The target was a SnoaL-like domain-containing protein from Actinomycetota.

Target sequence: MNLERLAHTLQITELLYRYAELVDAGDFDGVGQLLGRGAFMGVTGADAIAALFAATTRRFPEHGNRPRTRHLVLNPIIDIDGERARARSTFVVIQNTETVSLQPIVAGRYADMFALDDTGWYFTERRVDVEMIGDVSAHLMLDPDTLPK

Starting minibinder sequence: SDDPKDVFDAAAEKYGLDEVIEKYKDTGLAAFFFVGKDDNGVYAQFIIVVDKHANVKEEIDYEKVEYSENQKLYHFLLNPDLELTPVQGIPF

Computed backbone of the complex, before any changes:
């Protein structure tokens, strides 16, 4: 057993979960800080990434300014190569709305890259591959009728 | 042309998006543009303007267009440094 590889795997796994926690908290500045040393969907920089979330993701003032979602990050496969790493994982987003107490709204995959420095592991890239779209009308700022059905 | 710059320029001419860019340049704000192209041409869906703390300052609605297989979506972020950057898809 390689304890160093196990520790790195756990640290990278925590990064996957921090993304979900920050988005579900409506803490888009935190998401920007988490991803901002790399690229998210082609966007770089902490402030730009935070702006991307603010521009695309609904938050509900009457619910603590949260999106009323749970991002579930599942089945991560993590490959570590020295001071670089990759992860691929499944995601499901569930949401509570005024009309439906609990529903899955979207599912797909994350493809992630990481690097290690003196501060620890950090994201260098996250790509989102959307595969299944349910009712995202209470989550996205855009009209869902323009999305694949 | 399907080149993102040509698509944005066509949408900007059709919907006056340059006026939005001019309004918000040098303000420290960012703007996100939802643009598309289908068999009927280029269209804009909406723009949302945010500050560096992710607070929404303005939302401007344009076309509602239902999905079609010939549709291609183009998302753009105008960051505070006035760079218009194509965005790869929809964040989740």
């Amino acid at each position: 057993m390689n304890l160093e590889r196990l520790a790195h795997t756990l640290q990278i796994t925590e990064l996957l979960y921090r993304y979900a926690e920050l988005v579900d908290a409506g803490d888009f500045d935190g998401v920007g800080q988490l991803l901002g040393r790399g690229a998210f969907m082609g966007v770089t920089g902490a402030d730009a990434i935070a702006a991307l979330f603010a521009a695309t993701t609904r938050r509900f003032p009457e619910h603590g300014n949260r999106p009323r979602t749970r991002h579930l990050v599942l089945n991560p496969i993590i490959d570590i190569d020295g001071e670089r790493a990759r992860a691929r994982s499944t995601f499901v987003v569930i949401q509570n709305t005024e009309t439906v107490s609990l529903q899955p709204i979207v599912a797909g995959r994350y493809a992630d890259m990481f690097a290690l420095d003196d501060t620890g592991w950090y994201f260098t890239e996250r790509r989102v591959d959307v595969e299944m779209i349910g009712d995202v009308s209470a989550h996205l700022m855009l009209d869902p009728d323009t999305l694949p059905k | 042309s399907d080149d993102p710059k040509d698509v944005f320029d066509a949408a900007a001419e059709k919907y006056g998006l340059d006026e939005v860019i001019e309004k918000y340049k040098d303000t420290g704000l960012a703007a996100f543009f939802f643009v598309g192209k289908d068999d009927n041409g280029v269209y804009a869906q909406f723009i949302i303007v945010v500050d560096k703390h992710a607070n929404v300052k303005e939302e401007i609605d344009y076309e509602k267009v239902e999905y079609s297989e010939n549709q291609k979506l183009y998302h753009f972020l105008l960051n505070p440094d006035l760079e218009l950057t194509p965005v790869q898809g929809i964040p989740f």

All structures were generated by a model and all effects on binding were predicted from them, so nothing here was measured.

The first mutant carried V87->W, at a binder loop position where valine rested against target V43 and L52. It scored below the starting design, which remained the baseline. The model could not place the mutant with confidence, so its contacts were unknown. The indole may have been too large for a spot that accommodated valine.

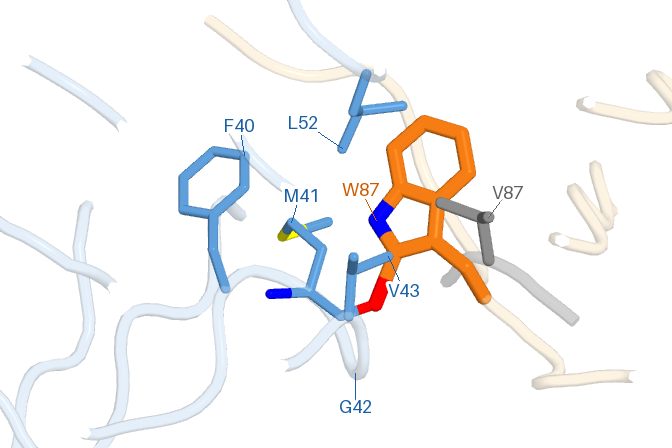
V87->W beside target F40, M41, G42, V43 and L52, with the old side chain in gray, the new one in orange and target residues in blue. These views use one predicted model apiece and draw its polar contacts as dashes; some don't hold up in repeat predictions, and the text doesn't count them.

A54->I changed a binder loop alanine that touched target F28 and A54 and hydrogen-bonded through its backbone to target R59. Predicted binding was reduced, and alanine was kept. No reliable binding geometry emerged; possibly a branched side chain crowded the loop's close approach to the target.

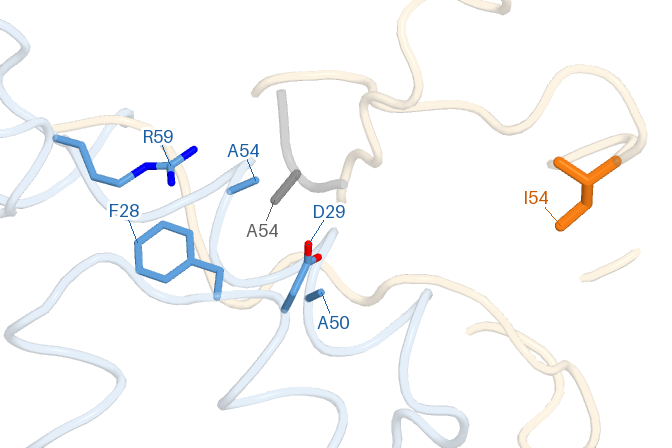
A54->I laid onto the baseline pose, near target F28, D29, A50, A54 and R59.

V50->L lengthened a side chain on the binder's second strand that lay against target helix residues A51, A54 and A55. The mutation was expected to reduce affinity and was dropped. The modelled complex was uncertain, but alanines make a shallow surface, which may suit a short valine better than leucine.

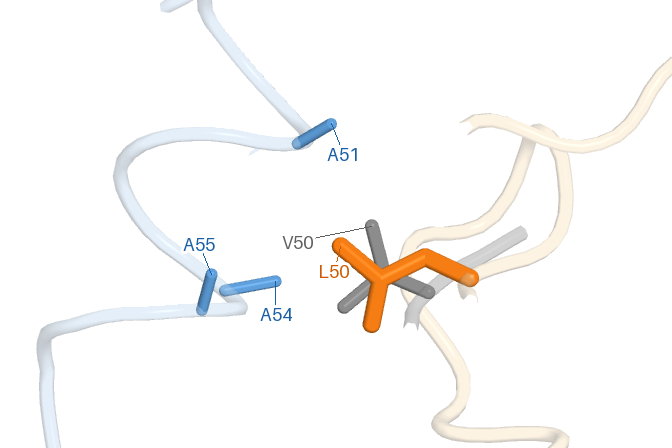
V50->L with target A51, A54 and A55.

A54->Y put an aromatic ring on the binder alanine that contacted target F28, A54 and R59. This mutant scored below the baseline and was set aside. It had no dependable pose either. Taken together, the isoleucine and tyrosine results suggested limited room at this position.

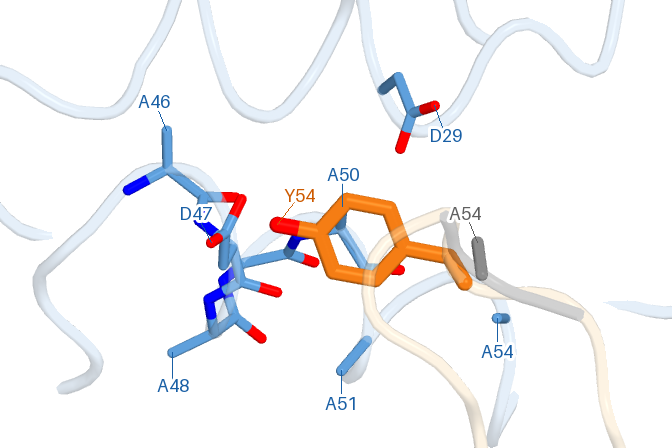
A54->Y superimposed on the baseline pose, with target D29, A46 through A51, and A54.

A30->F altered the binder's first strand, where alanine only grazed target A51. Predicted binding was greatly improved, and the mutant became the baseline. F30 lay against target D47, A48 and A51, although binder A54 lost its contact with target A54. The ring probably bridged a gap that a methyl group could not, burying more of the target helix.

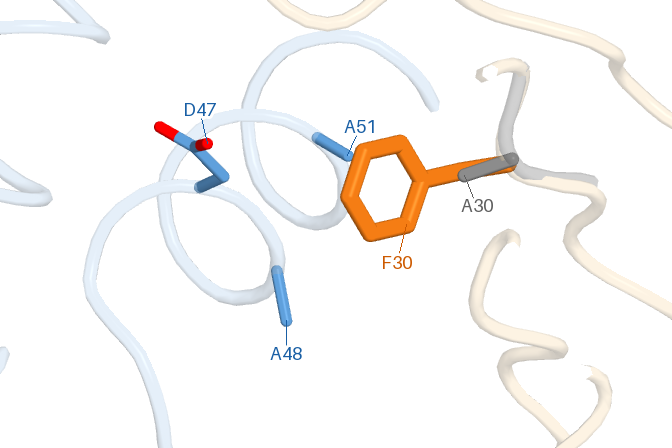
A30->F with target D47, A48 and A51.

H53->R replaced a binder loop histidine in marginal contact with target D29. The mutant scored far below the baseline, so histidine stayed. Arginine might in principle have paired with the aspartate, but the model gave no trustworthy arrangement, and the contacts left the loss unexplained.

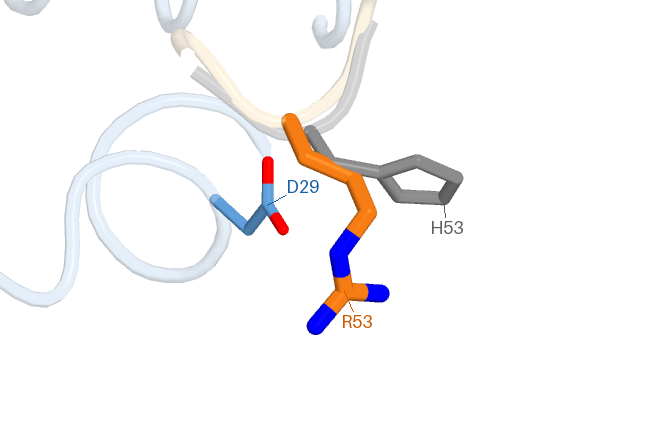
H53->R laid onto the baseline pose, beside target D29.

A44->I fell on the binder's second strand, at a residue with no consistent target contact. The mutation was expected to enhance affinity and was carried forward. I44 made no regular contact either, though binder L73 now touched target P148. Any benefit was presumably indirect: β-branched residues favor strands, and isoleucine may have steadied the binder's sheet.

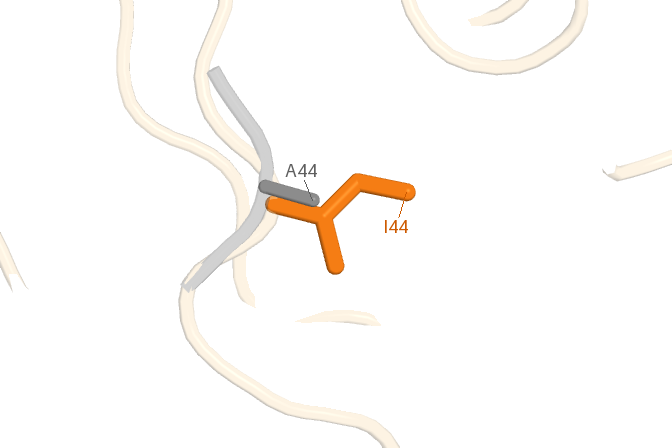
A44->I, with no target residue close enough to be drawn.

The next mutant combined F34->E and V65->H. On the binder's first strand, F34 had contacted target L142, T146 and L147, while loop residue V65 just brushed target T146. Predicted binding was sharply reduced, and neither mutation was kept. The complex could not be modelled with confidence. A carboxylate facing two leucines was a plausible cause, but its effect could not be separated from that of the histidine.

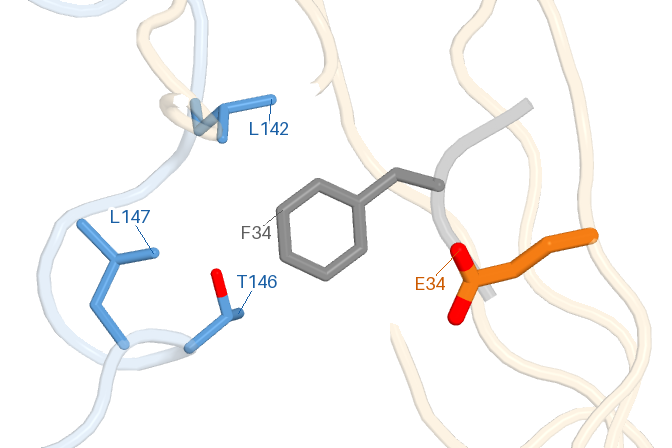
F34->E overlaid on the baseline pose, with target L142, T146 and L147.

Y67->F removed the hydroxyl from a binder loop residue that leaned on target T146, L147 and P148 and shared a backbone hydrogen bond with target D145. Predicted binding was essentially unchanged, and the baseline retained tyrosine. F67 preserved all those contacts, and the backbone of binder F92 gained a hydrogen bond to target H71. The hydroxyl appeared to contribute little.

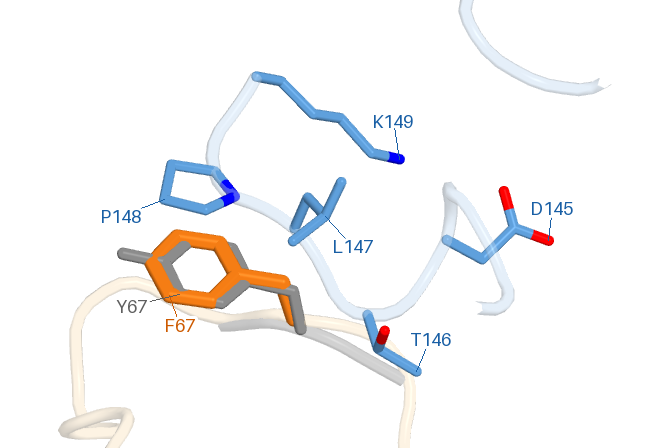
Y67->F alongside target D145, T146, L147, P148 and K149.

F30->L and F34->M together exchanged two rings on the binder's first strand for nonaromatic side chains. F30 had covered target D47, A48 and A51, and F34 target L142, T146 and L147. The pair scored far below the baseline and was discarded. L30 no longer reached target D47, and M34 lost target L147, while their other contacts persisted. Hydrophobicity alone seemed insufficient to replace a broad ring at one or both sites.

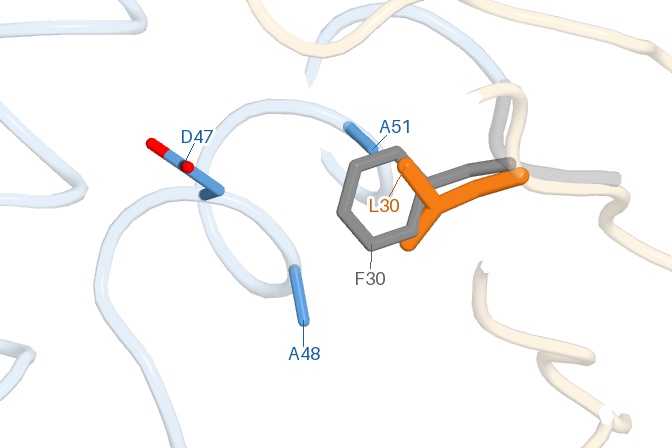
F30->L with target D47, A48 and A51.

F46->K introduced a charge on the binder's second strand, where phenylalanine had touched target L142. Predicted binding was improved, making this the new baseline. K46 hydrogen-bonded to the backbone of target M141, despite lying near the like charge of target R58. Binder K64 gained a salt bridge with target D145, and binder F92 a backbone hydrogen bond to target H71. Binder F34 traded target T146 for T56, and binder L73 lost target P148. The added polar interactions may have outweighed the lost packing.

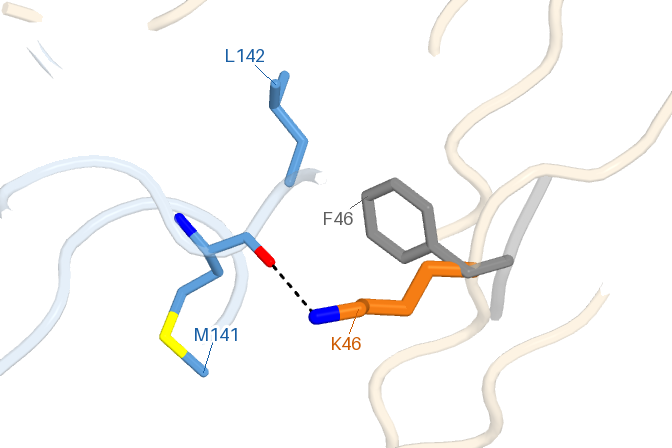
F46->K next to target M141 and L142.

I90->V shortened a binder loop residue that sat against target L140. The mutant scored about level with the baseline, and isoleucine remained. Valine still reached L140, which suggested that the extra carbon was dispensable.

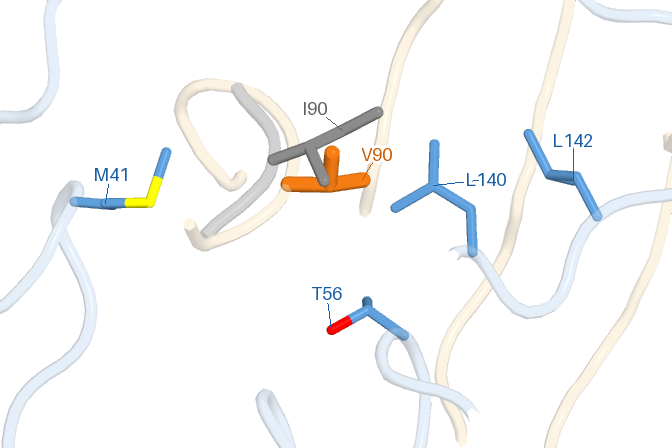
I90->V among target M41, T56, L140 and L142.

G36->V and H75->I were made together. G36, on the binder's first strand, had no persistent target contact, and H75, on the fourth, only skimmed target L142. The mutant scored above the baseline and replaced it. V36 now met target T146, whereas I75 had no stable contact with the target. Binder Q45 moved from target T146 to D143, hydrogen-bonding to its backbone; binder F32 exchanged target T56 for A51; and binder E59 lost target M141. New packing or the strand preference of both residues could have helped, but neither mutation was tested alone.

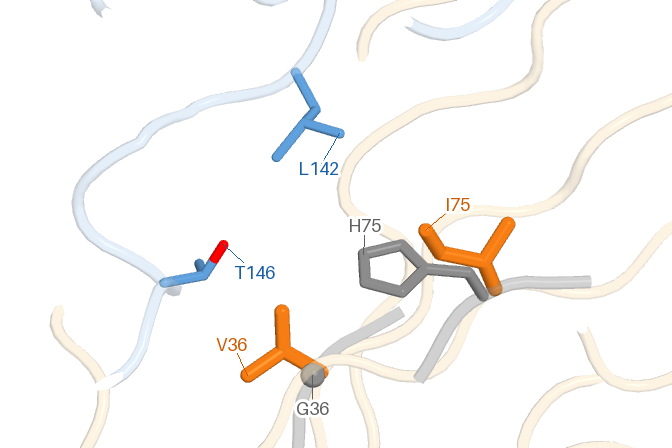
G36->V and H75->I with target L142 and T146.

Q45->I replaced the glutamine on the binder's second strand that touched target D143 and bonded to its backbone. The mutation was expected to leave affinity about the same and was not adopted. I45 contacted target T146 instead, and several other contacts shifted: binder Y67 gained target L147 and P148, for example, while binder Q71 lost its hydrogen bond to target D145. The gains and losses may have cancelled.

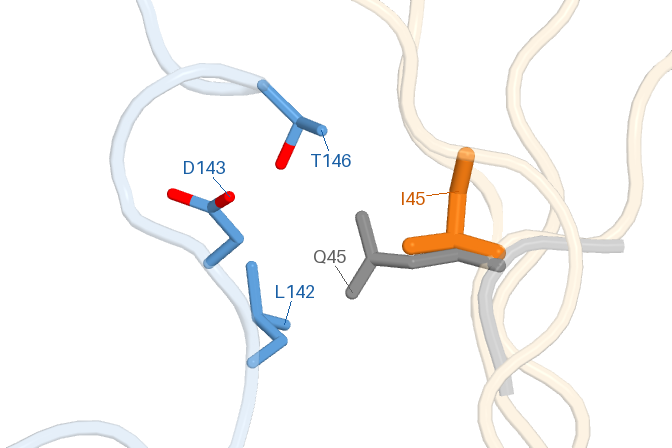
Q45->I near target L142, D143 and T146.

F92->I changed the binder's C-terminal residue, which nestled among target F91, V106, V130, V136, H139 and L140, with backbone hydrogen bonds to target Y19, H71 and Y110. Predicted binding was about unchanged, so phenylalanine stayed. I92 lost target H71, V136 and H139, gained V128 and kept the rest. This largely hydrophobic pocket apparently accepted either side chain.

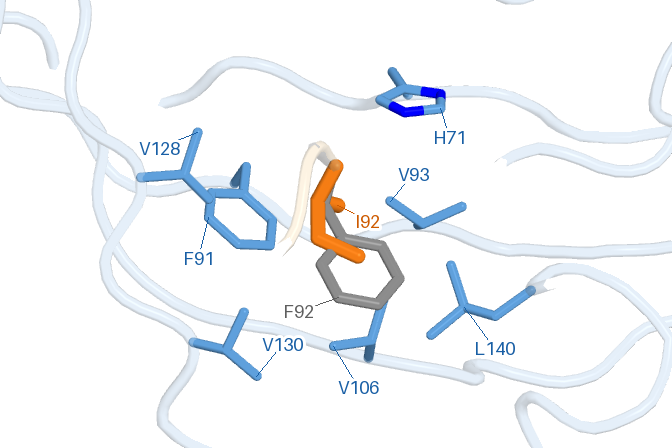
F92->I surrounded by target H71, F91, V93, V106, V128, V130 and L140.

The best design overall carried A30->F, G36->V, A44->I, F46->K and H75->I. It scored far above the starting design, and its interface was modelled with confidence.

Final sequence: SDDPKDVFDAAAEKYGLDEVIEKYKDTGLFAFFFVVKDDNGVYIQKIIVVDKHANVKEEIDYEKVEYSENQKLYIFLLNPDLELTPVQGIPF

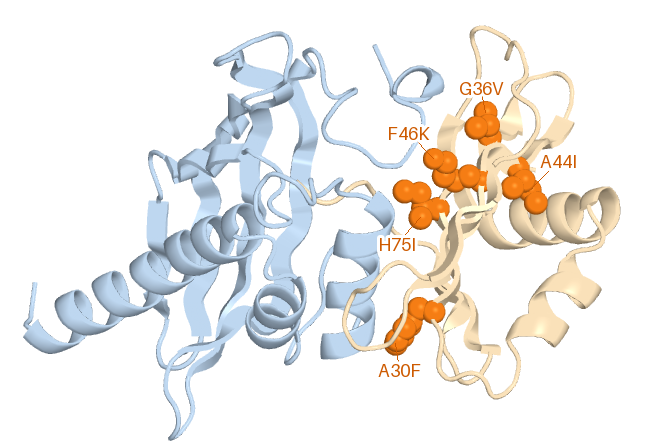
The whole final complex, with the target in pale blue, the binder in pale orange and side chains that differ from the start as orange spheres.

The predictions favored a binder that laid a hydrophobic sheet over the target helix spanning D47 to T56. An aromatic ring at binder position 30 gave the largest gain, alongside packing by binder F32, F34, I48 and V50. Both double mutants that removed F34 fared much worse, which argued for keeping it, though its role was never isolated. Along target M141 to T146, the favored surface was more mixed, with binder K46 donating a hydrogen bond to the target backbone and binder V36 adding packing. Strand-forming residues were also favored away from direct contact, at binder 44 and, jointly with V36, at 75.

The binder's C-terminal loop supplied another part of the modelled interface, through packing by V87, I90, P91 and F92 and backbone hydrogen bonds from Q88 and F92. Smaller hydrophobic residues were tolerated at binder 90 and 92, as were isoleucine at 45 and phenylalanine at 67, all without clear gain. The predictions disfavored the larger side chains tried at binder 50, 54 and 87, arginine at 53, and giving up the rings at 30 and 34 together.